# A nanobody against a zinc-binding domain protein from Cuscuta epithymum

The target was a reverse transcriptase zinc-binding domain-containing protein from the parasitic plant Cuscuta epithymum. The site was a helical face bearing leucine, tyrosine and lysine side chains, together with the loop that follows it.

Target sequence: MDRACTFCYTHIETVAHLFFQCPNTGKIWNEICLWLGVKQHITTLAAAVKCFKKFYAGARIKSKAVRIAMCCTVHTIWKARNKLVFEKKATPSNEIFLQIKLLTYKVLYSLYPPDFITF

Starting nanobody (VHH) sequence: EVQLVESGGGVVQPGGSLRLSCVASRINFDLSIMAWYRQTPGNQRDWLATIDDDGSTKYADSVKGRFTVSRDNAKNTVYLQMNSLRPEDTALYYCRDLLNNYWGQGTLVTVSS

Here is the predicted structure of the unmutated complex.
């Protein structure tokens, strides 16, 4: 019970499952990758870190945006999980996606004018 | 599909003021980042101001101190207060939903004597 994934209830809650492999969170991750044009297959934290280092390590705006968005994705999924566990309130997946985009853009606009940010 | 409707444009004399409004529909406005742009004939749209979901604002140098962006989430509305208007502020003014990349149709501001 305390170890079951709170989104699907069919697997044990692990980092790999909760953030990447759960059907509920996997859909969100796919939408984020589509939004950012990320082609790499990311199903674990190790794969995400490898992707950062290999393809998105540089100072270019897109590279920073991808790294920021991936961090925002992990953060927002964790917040949605905690809201469901402790408040018993589910966050719809389209709202989770919107919250991730929002947080990503807020971080980017602290660094760049809006017209410099294109994906 | 998002719909953005600007209003409040008109003719004003130099040194005058106008307040533009942009009413948004079919959007989760509480989770939006809204921006104002302007465009003169033959030119690209110029960014003027941005306001995020928590009310934090940023301004282009050309309007800083003269223009103020604000929002009223209860009315799904973003505003642009324009003070100390100059003839070079004459333009078509647009609001934009930055997350969904939608634009309004624009409202014309003319500053002339």
């Amino acid at each position: 019970m305390d170890r079951a994934c709170t989104f699907c209830y069919t697997h044990i809650e692990t980092v790999a499952h909760l953030f990447f492999q759960c059907p509920n969170t996997g859909k969100i991750w796919n939408e984020i990758c589509l939004w950012l044009g990320v082609k790499q297959h990311i199903t674990t934290l190790a794969a995400a870190v490898k992707c950062f280092k290999k393809f998105y390590a540089g100072a270019r705006i897109k590279s920073k945006a991808v790294r920021i968005a991936m961090c925002c994705t992990v953060h927002t999924i964790w917040k949605a999980r905690n809201k469901l566990v402790f408040e018993k309130k589910a966050t719809p997946s389209n709202e989770i996606f919107l919250q991730i985009k929002l947080l990503t853009y807020k971080v980017l606009y602290s660094l760049y004018p809006p017209d410099f940010i294109t994906f | 599909e998002v719909q953005l409707v600007e209003s409040g444009g008109g003719v004003v004399q130099p040194g005058g003021s106008l307040r533009l409004s942009c009413v948004a529909s079919r959007i989760n406005f509480d989770l939006s980042i809204m921006a104002w742009y302007r465009q003169t004939p033959g030119n690209q749209r110029d960014w003027l101001a941005t306001i995020d979901d928590d009310g934090s604002t940023k301004y282009a140098d050309s309007v800083k101190g003269r223009f103020t962006v604000s929002r009223d989430n209860a009315k799904n509305t973003v505003y642009l207060q324009m003070n100390s208007l100059r003839p070079e502020d004459t333009a078509l003014y647009y609001c934009r939903d930055l997350l969904n990349n939608y634009w309004g149709q624009g409202t014309l501001v003319t500053v002339s004597s």

All structures and binding outcomes described here were computed, and none was checked by experiment. Residues are numbered sequentially along each chain, without an antibody numbering scheme.

In the starting model, the binder's Leu31 and Ile33 in CDR1 and Leu99 in CDR3 gathered around target Leu102, while Asp53 and Asp54 in CDR2 formed salt bridges with target Lys106. Binder Tyr37, Trp47 and Arg96 met the target loop at Pro114 and Asp115. Both chains had a leucine at position 98. Each design was made from the current lead, meaning the best design up to that point, and compared with it.

## The end of the helix and its central face

The first design carried K58W in CDR2: a better binder, by prediction. Binder Lys58 had made a hydrogen bond to the backbone of target Tyr109, whereas tryptophan packed against that tyrosine and target Pro114. A broad indole ring suits aromatic and proline surfaces, which probably outweighed the lost bond. Binder Thr50 also gained contact with target Tyr109, and binder Trp47 with target Asp115. Binder Leu98 shifted from target Tyr109 to Tyr105, and binder Asp52 stopped packing against target Lys106. This design became the current lead.

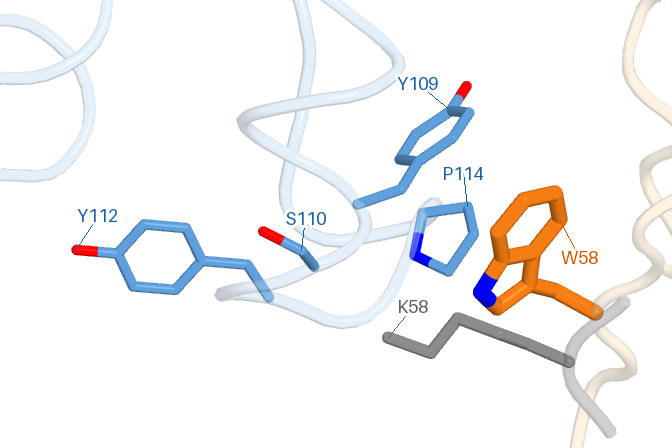
K58W beside target Tyr109, Ser110, Tyr112 and Pro114, with the old side chain in gray, the new one in orange and target residues in blue. Throughout, dashed lines are the polar contacts of just the one model drawn; the text counts only contacts that most of the models share.

Against the current lead, I33L, D53W and L98P together were predicted to give a far poorer binder. The variant could not be placed reliably on the target, so its contacts were unknown. In the lead, binder Ile33 lay against target Leu102, Tyr105 and Tyr109, binder Asp53 paired with target Lys106, and binder Leu98 touched target Tyr105. Tryptophan could not preserve the charge pair, and proline may have distorted CDR3, but no single substitution could be blamed.

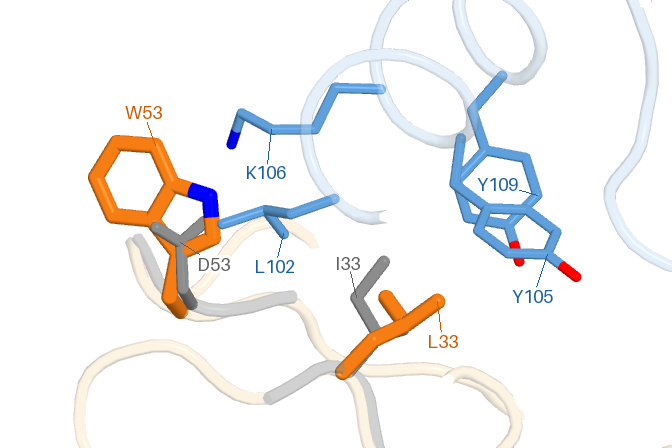
D53W and I33L, superimposed on the earlier design's pose, with target Leu102, Tyr105, Lys106 and Tyr109.

The L99V variant's predicted engagement with the target faded sharply. Binder Leu99 had reached across target Leu98, Lys101, Leu102 and Tyr105. Valine kept the backbone hydrogen bond to Lys101 and the packing against Lys101 and Leu102, but fell short of the others. The salt bridge from binder Asp52 to target Lys106 also disappeared, as did the contact between binder Leu31 and target Glu95. In this background, the shorter side chain seemed to give up packing that nothing nearby replaced.

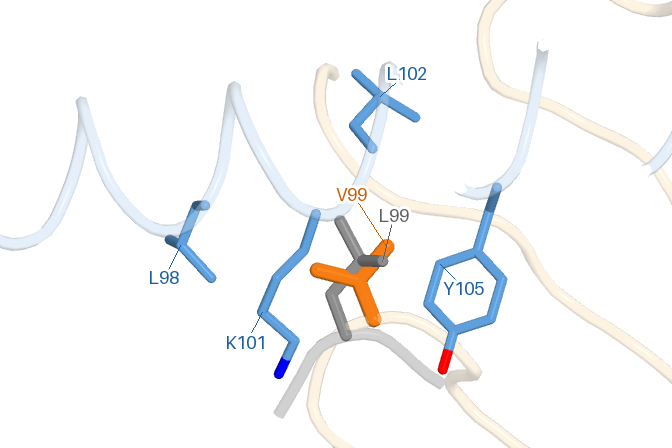
L99V among target Leu98, Lys101, Leu102 and Tyr105.

The next design combined L31K, L98F and L99I: a far worse binder in the modelling. Binder Lys31 lay against target Leu102, where the leucine had met Glu95 and Gln99. Binder Phe98 reached target Tyr109 as well as Tyr105, and binder Ile99 kept all the partners of the leucine it replaced. Binder Asp52 again lost its salt bridge to target Lys106, but the contacts did not clearly account for so large a drop.

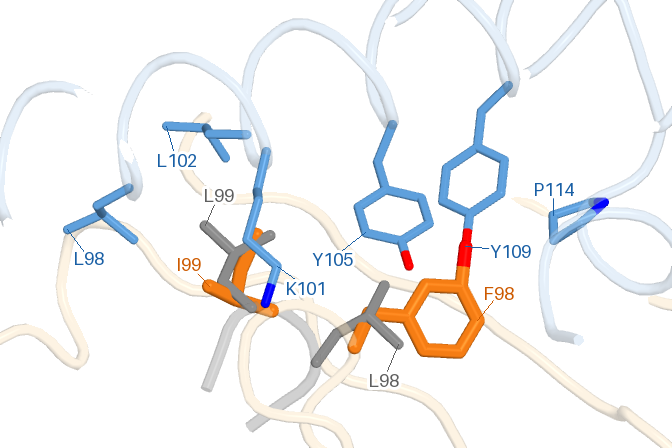
L99I and L98F with target Leu98, Lys101, Leu102, Tyr105, Tyr109 and Pro114.

## Around target Lys106 and Tyr109

Compared with the current lead, D53N was predicted to leave binding about the same. Asparagine still packed against target Leu102 and replaced the salt bridge to target Lys106 with a hydrogen bond. A neutral acceptor of similar shape apparently served this lysine as well as a negative charge did. The lead kept Asp53.

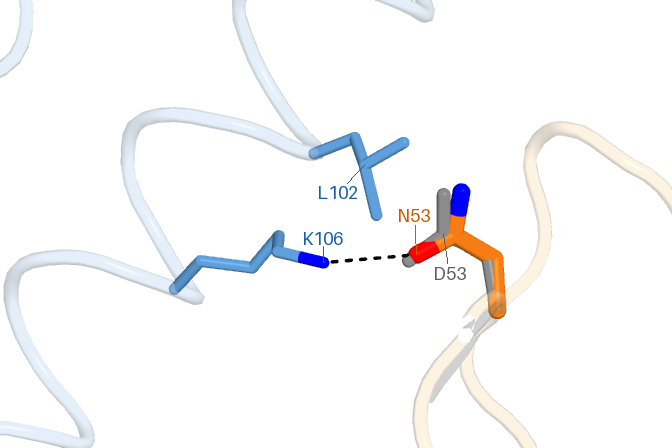
D53N next to target Leu102 and Lys106.

With L31E and T50K, the binder's modelled engagement fell steeply, and no dependable arrangement of the complex emerged. Binder Leu31 had rested against target Glu95 and Gln99, and binder Thr50 against target Tyr109. Glutamate may have been repelled by Glu95, and a long, charged lysine may have fitted poorly beside the tyrosine ring. The design did not separate these possibilities.

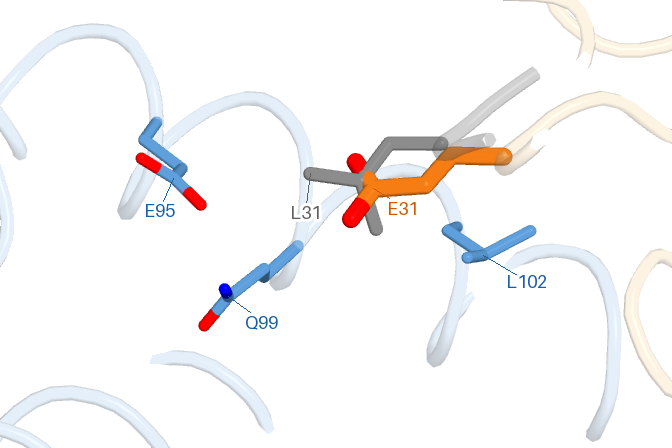
L31E near target Glu95, Gln99 and Leu102.

D53M came next, on its own: a far worse predicted binder. Its position on the target was too uncertain for contacts to be read, but the comparison with D53N was informative. Methionine could in principle pack against target Leu102, yet it has no side-chain oxygen to accept a hydrogen bond from target Lys106. That polar interaction was probably what aspartate and asparagine both supplied.

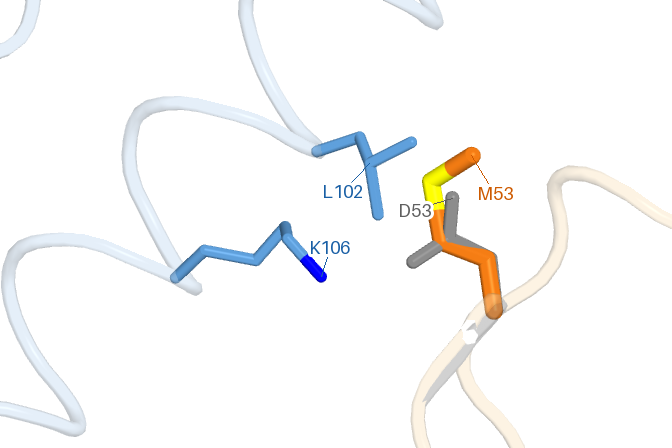
D53M, overlaid on the earlier design's pose, with target Leu102 and Lys106.

Set against the current lead, D53L, W58F and L98I were expected to weaken binding greatly. The modelling produced no trustworthy complex. Leucine at binder position 53 removed a polar partner of target Lys106, as methionine had. Phenylalanine also offered a smaller ring to target Tyr109 and Pro114, and isoleucine changed the branching beside target Tyr105, so their individual effects remained unknown.

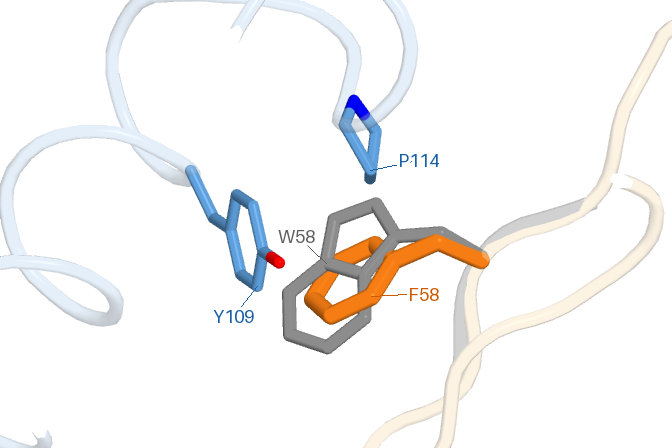
W58F, placed on the earlier design's pose, beside target Tyr109 and Pro114.

For the T50E and L98F variant, computed engagement dropped heavily, again without a reliable placement. Binder Thr50 had packed against target Tyr109, and binder Leu98 against target Tyr105. Both charges had now fared badly at position 50, suggesting a preference for a small neutral residue. Neither was tried alone, however, and L98F had also appeared in an earlier unfavorable combination.

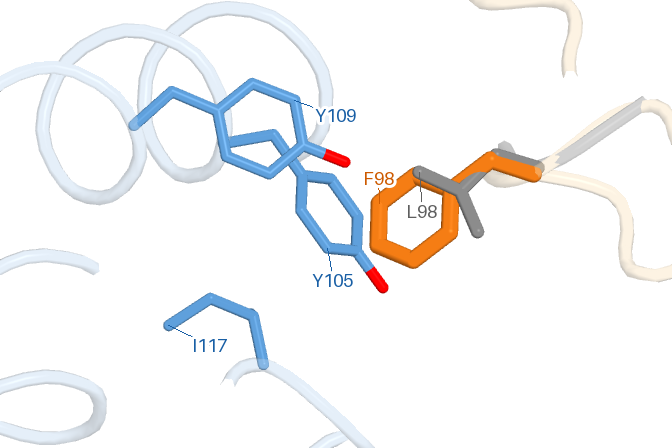
L98F, superimposed on the earlier design's pose, with target Tyr105, Tyr109 and Ile117.

## The helical face from target Leu98 to Tyr109

Another design brought together I33K, L99F and N100S: a much worse binder by computation, with no well-defined binding geometry. Lysine would have put a charge where binder Ile33 covered target Leu102, Tyr105 and Tyr109. Phenylalanine may have crowded the space that binder Leu99 filled, while binder Asn100 had only grazed target Leu98. The cause could not be assigned among them.

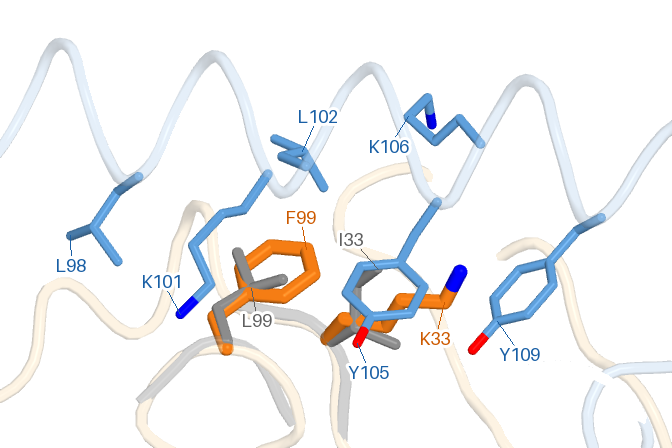
L99F and I33K, overlaid on the earlier design's pose, with target Leu98, Lys101, Leu102, Tyr105, Lys106 and Tyr109.

Against the current lead, I33V was predicted to make a poorer binder. Valine is only one carbon smaller than isoleucine, but it lost the packing against target Tyr105 and Tyr109 and merely brushed Leu102. A new hydrogen bond from binder Thr50 to target Tyr109 evidently did not compensate. Position 33 appeared to need enough reach to cover this hydrophobic patch.

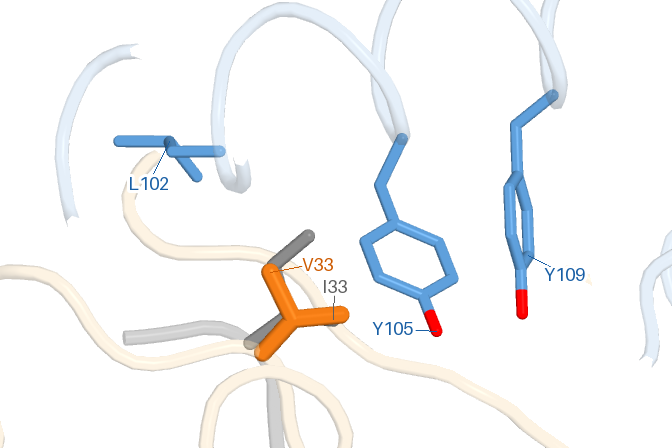
I33V facing target Leu102, Tyr105 and Tyr109.

The L31Q and I33Y variant's predicted engagement remained roughly steady. Binder Tyr33 kept the isoleucine's partners and added target Lys106, while binder Gln31 met target Leu98 and Leu102 in place of Glu95 and Gln99. Hydrogen bonds also formed from binder Thr50 to target Tyr109 and from the backbone of binder Leu98 to target Tyr105. An aromatic ring seemed to fit at position 33, although the contacts did not explain why the additions brought no gain. Neither substitution was kept.

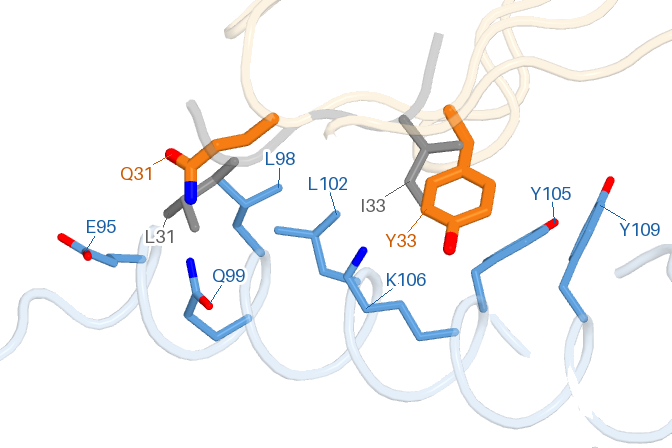
I33Y and L31Q along target Glu95, Leu98, Gln99, Leu102, Tyr105, Lys106 and Tyr109.

S56N was then paired with W58K: a worse binder, according to the prediction. Binder position 56 made no consistent target contact as either serine or asparagine. The restored binder Lys58 regained its hydrogen bond to the backbone of target Tyr109 but gave up the packing against Tyr109 and Pro114. The contacts that binder Trp47, Thr50 and Leu98 had gained with K58W vanished too, making the loss of tryptophan the likelier cause.

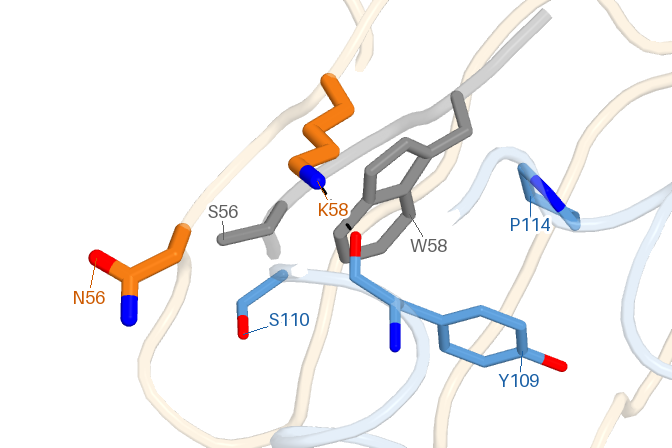
W58K and S56N with target Tyr109, Ser110 and Pro114.

Relative to the current lead, D53N, L99V and N100Y were predicted to yield a better binder. Binder Asn53 hydrogen-bonded to target Lys106. Binder Val99 kept its backbone bond to target Lys101 and packed against target Leu98 and Leu102, though not Tyr105. Binder Tyr100 settled against target Leu98, which asparagine had scarcely reached, and binder Leu31 joined it there.

Alone, D53N had been neutral and L99V strongly unfavorable. Extra packing around target Leu98 may have compensated for the smaller valine, but N100Y was never isolated, so the gain belonged to the combination. All three substitutions passed into the new lead.

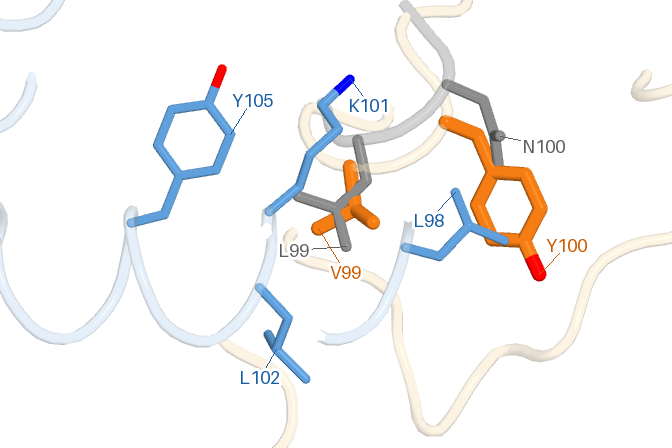
L99V and N100Y against target Leu98, Lys101, Leu102 and Tyr105.

The I33V and Y100L variant's modelled engagement weakened. Binder Val33 made only glancing contact with target Leu102 and Tyr105, and binder Leu100 only skimmed target Leu98 and Lys101. Binder Thr50 and Trp58 gained hydrogen bonds to target Tyr109, but these apparently could not make up for the thinner packing. The result agreed with that of I33V alone and left the share of Y100L uncertain.

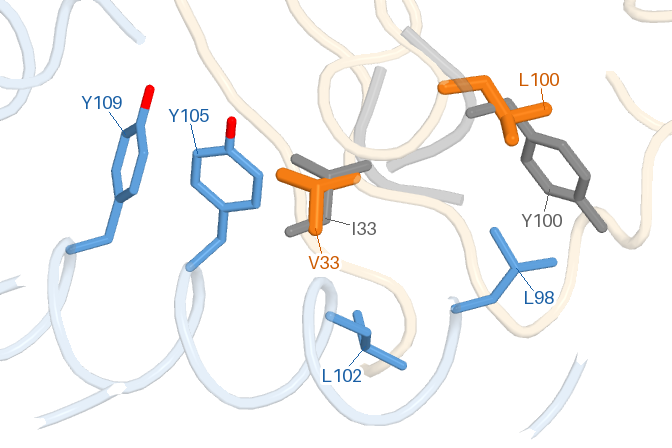
I33V and Y100L with target Leu98, Leu102, Tyr105 and Tyr109.

## CDR1 and CDR2 at target Leu102 and Lys106

I33F came with D52S: a better predicted binder. Binder Phe33 covered target Leu102, Tyr105 and Tyr109 and extended to Lys106. Binder Ser52 gave up the aspartate's salt bridge and hardly touched that lysine, which still had binder Asn53 and Asp54 as partners. Target Tyr109 gained a hydrogen bond from binder Thr50 and packing from binder Leu98, and binder Val99 now packed against target Lys101. Fuller coverage of the helix plausibly outweighed the lost charge pair, though neither substitution was tested alone. Both were carried forward.

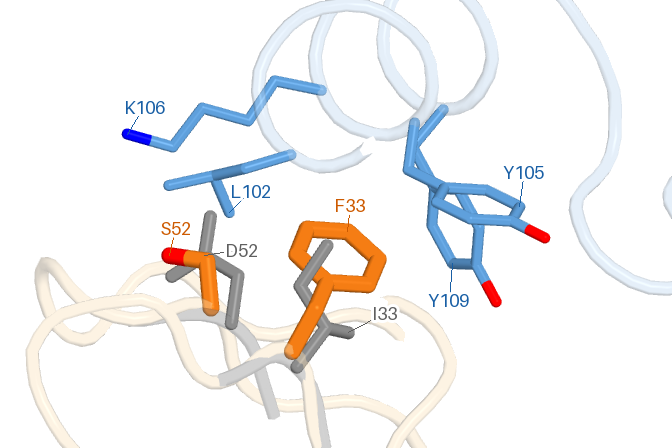
I33F and D52S beside target Leu102, Tyr105, Lys106 and Tyr109.

Against this lead, N53M was predicted to leave a far poorer binder. Methionine retained the packing against target Leu102 but lost the hydrogen bond to target Lys106, and binder Phe33 lost contact with target Tyr109. New contacts from binder Leu31 and Leu98 did not rescue it. Together with D53M, this suggested that hydrophobic packing could not replace the polar interaction at position 53.

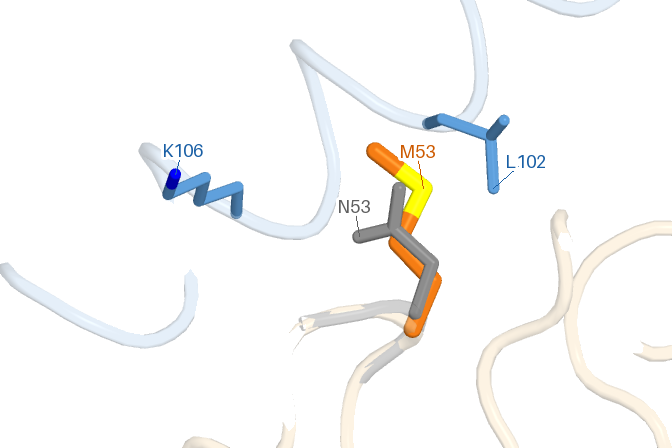
N53M next to target Leu102 and Lys106.

## The whole interface

The best design overall was the lead that emerged from I33F and D52S. It differed from the start by I33F, D52S, D53N, K58W, L99V and N100Y, and was predicted to be a far better binder, with a confidently modelled interface.

Final sequence: EVQLVESGGGVVQPGGSLRLSCVASRINFDLSFMAWYRQTPGNQRDWLATISNDGSTWYADSVKGRFTVSRDNAKNTVYLQMNSLRPEDTALYYCRDLVYNYWGQGTLVTVSS

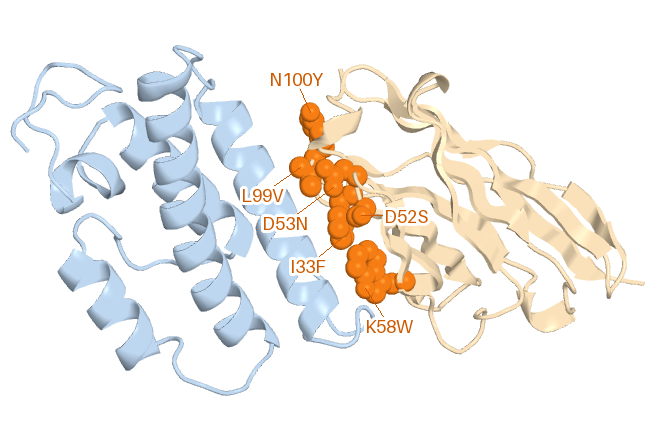
The final complex, with the target in pale blue, the binder in pale orange and the side chains that differ from the start as orange spheres.

The predictions favored broad hydrophobic coverage of the helix and the start of the loop. That meant a large nonpolar side chain at binder position 33, phenylalanine in the best design, across target Leu102, Tyr105 and Tyr109, and tryptophan at binder position 58 against target Tyr109 and Pro114. In CDR3, they favored leucine at 98 beside the target tyrosines and an aliphatic residue at 99 with its backbone bonded to target Lys101. Valine served there only in designs that also held Asn53 and Tyr100, the latter covering target Leu98.

They also favored a small hydrogen-bond acceptor, asparagine or aspartate, at binder position 53 facing target Lys106, alongside the salt bridge from binder Asp54. At the loop, binder Trp47 lay against target Pro114 and Asp115, and binder Arg96 bonded to the backbone of target Phe119, although positions 47, 54 and 96 were never varied. The predictions argued most clearly against methionine at 53, valine at 33 and shortening Leu99 to valine on its own. Charged residues at binder positions 31, 33 and 50 also looked unfavorable, on the weaker evidence of combined substitutions.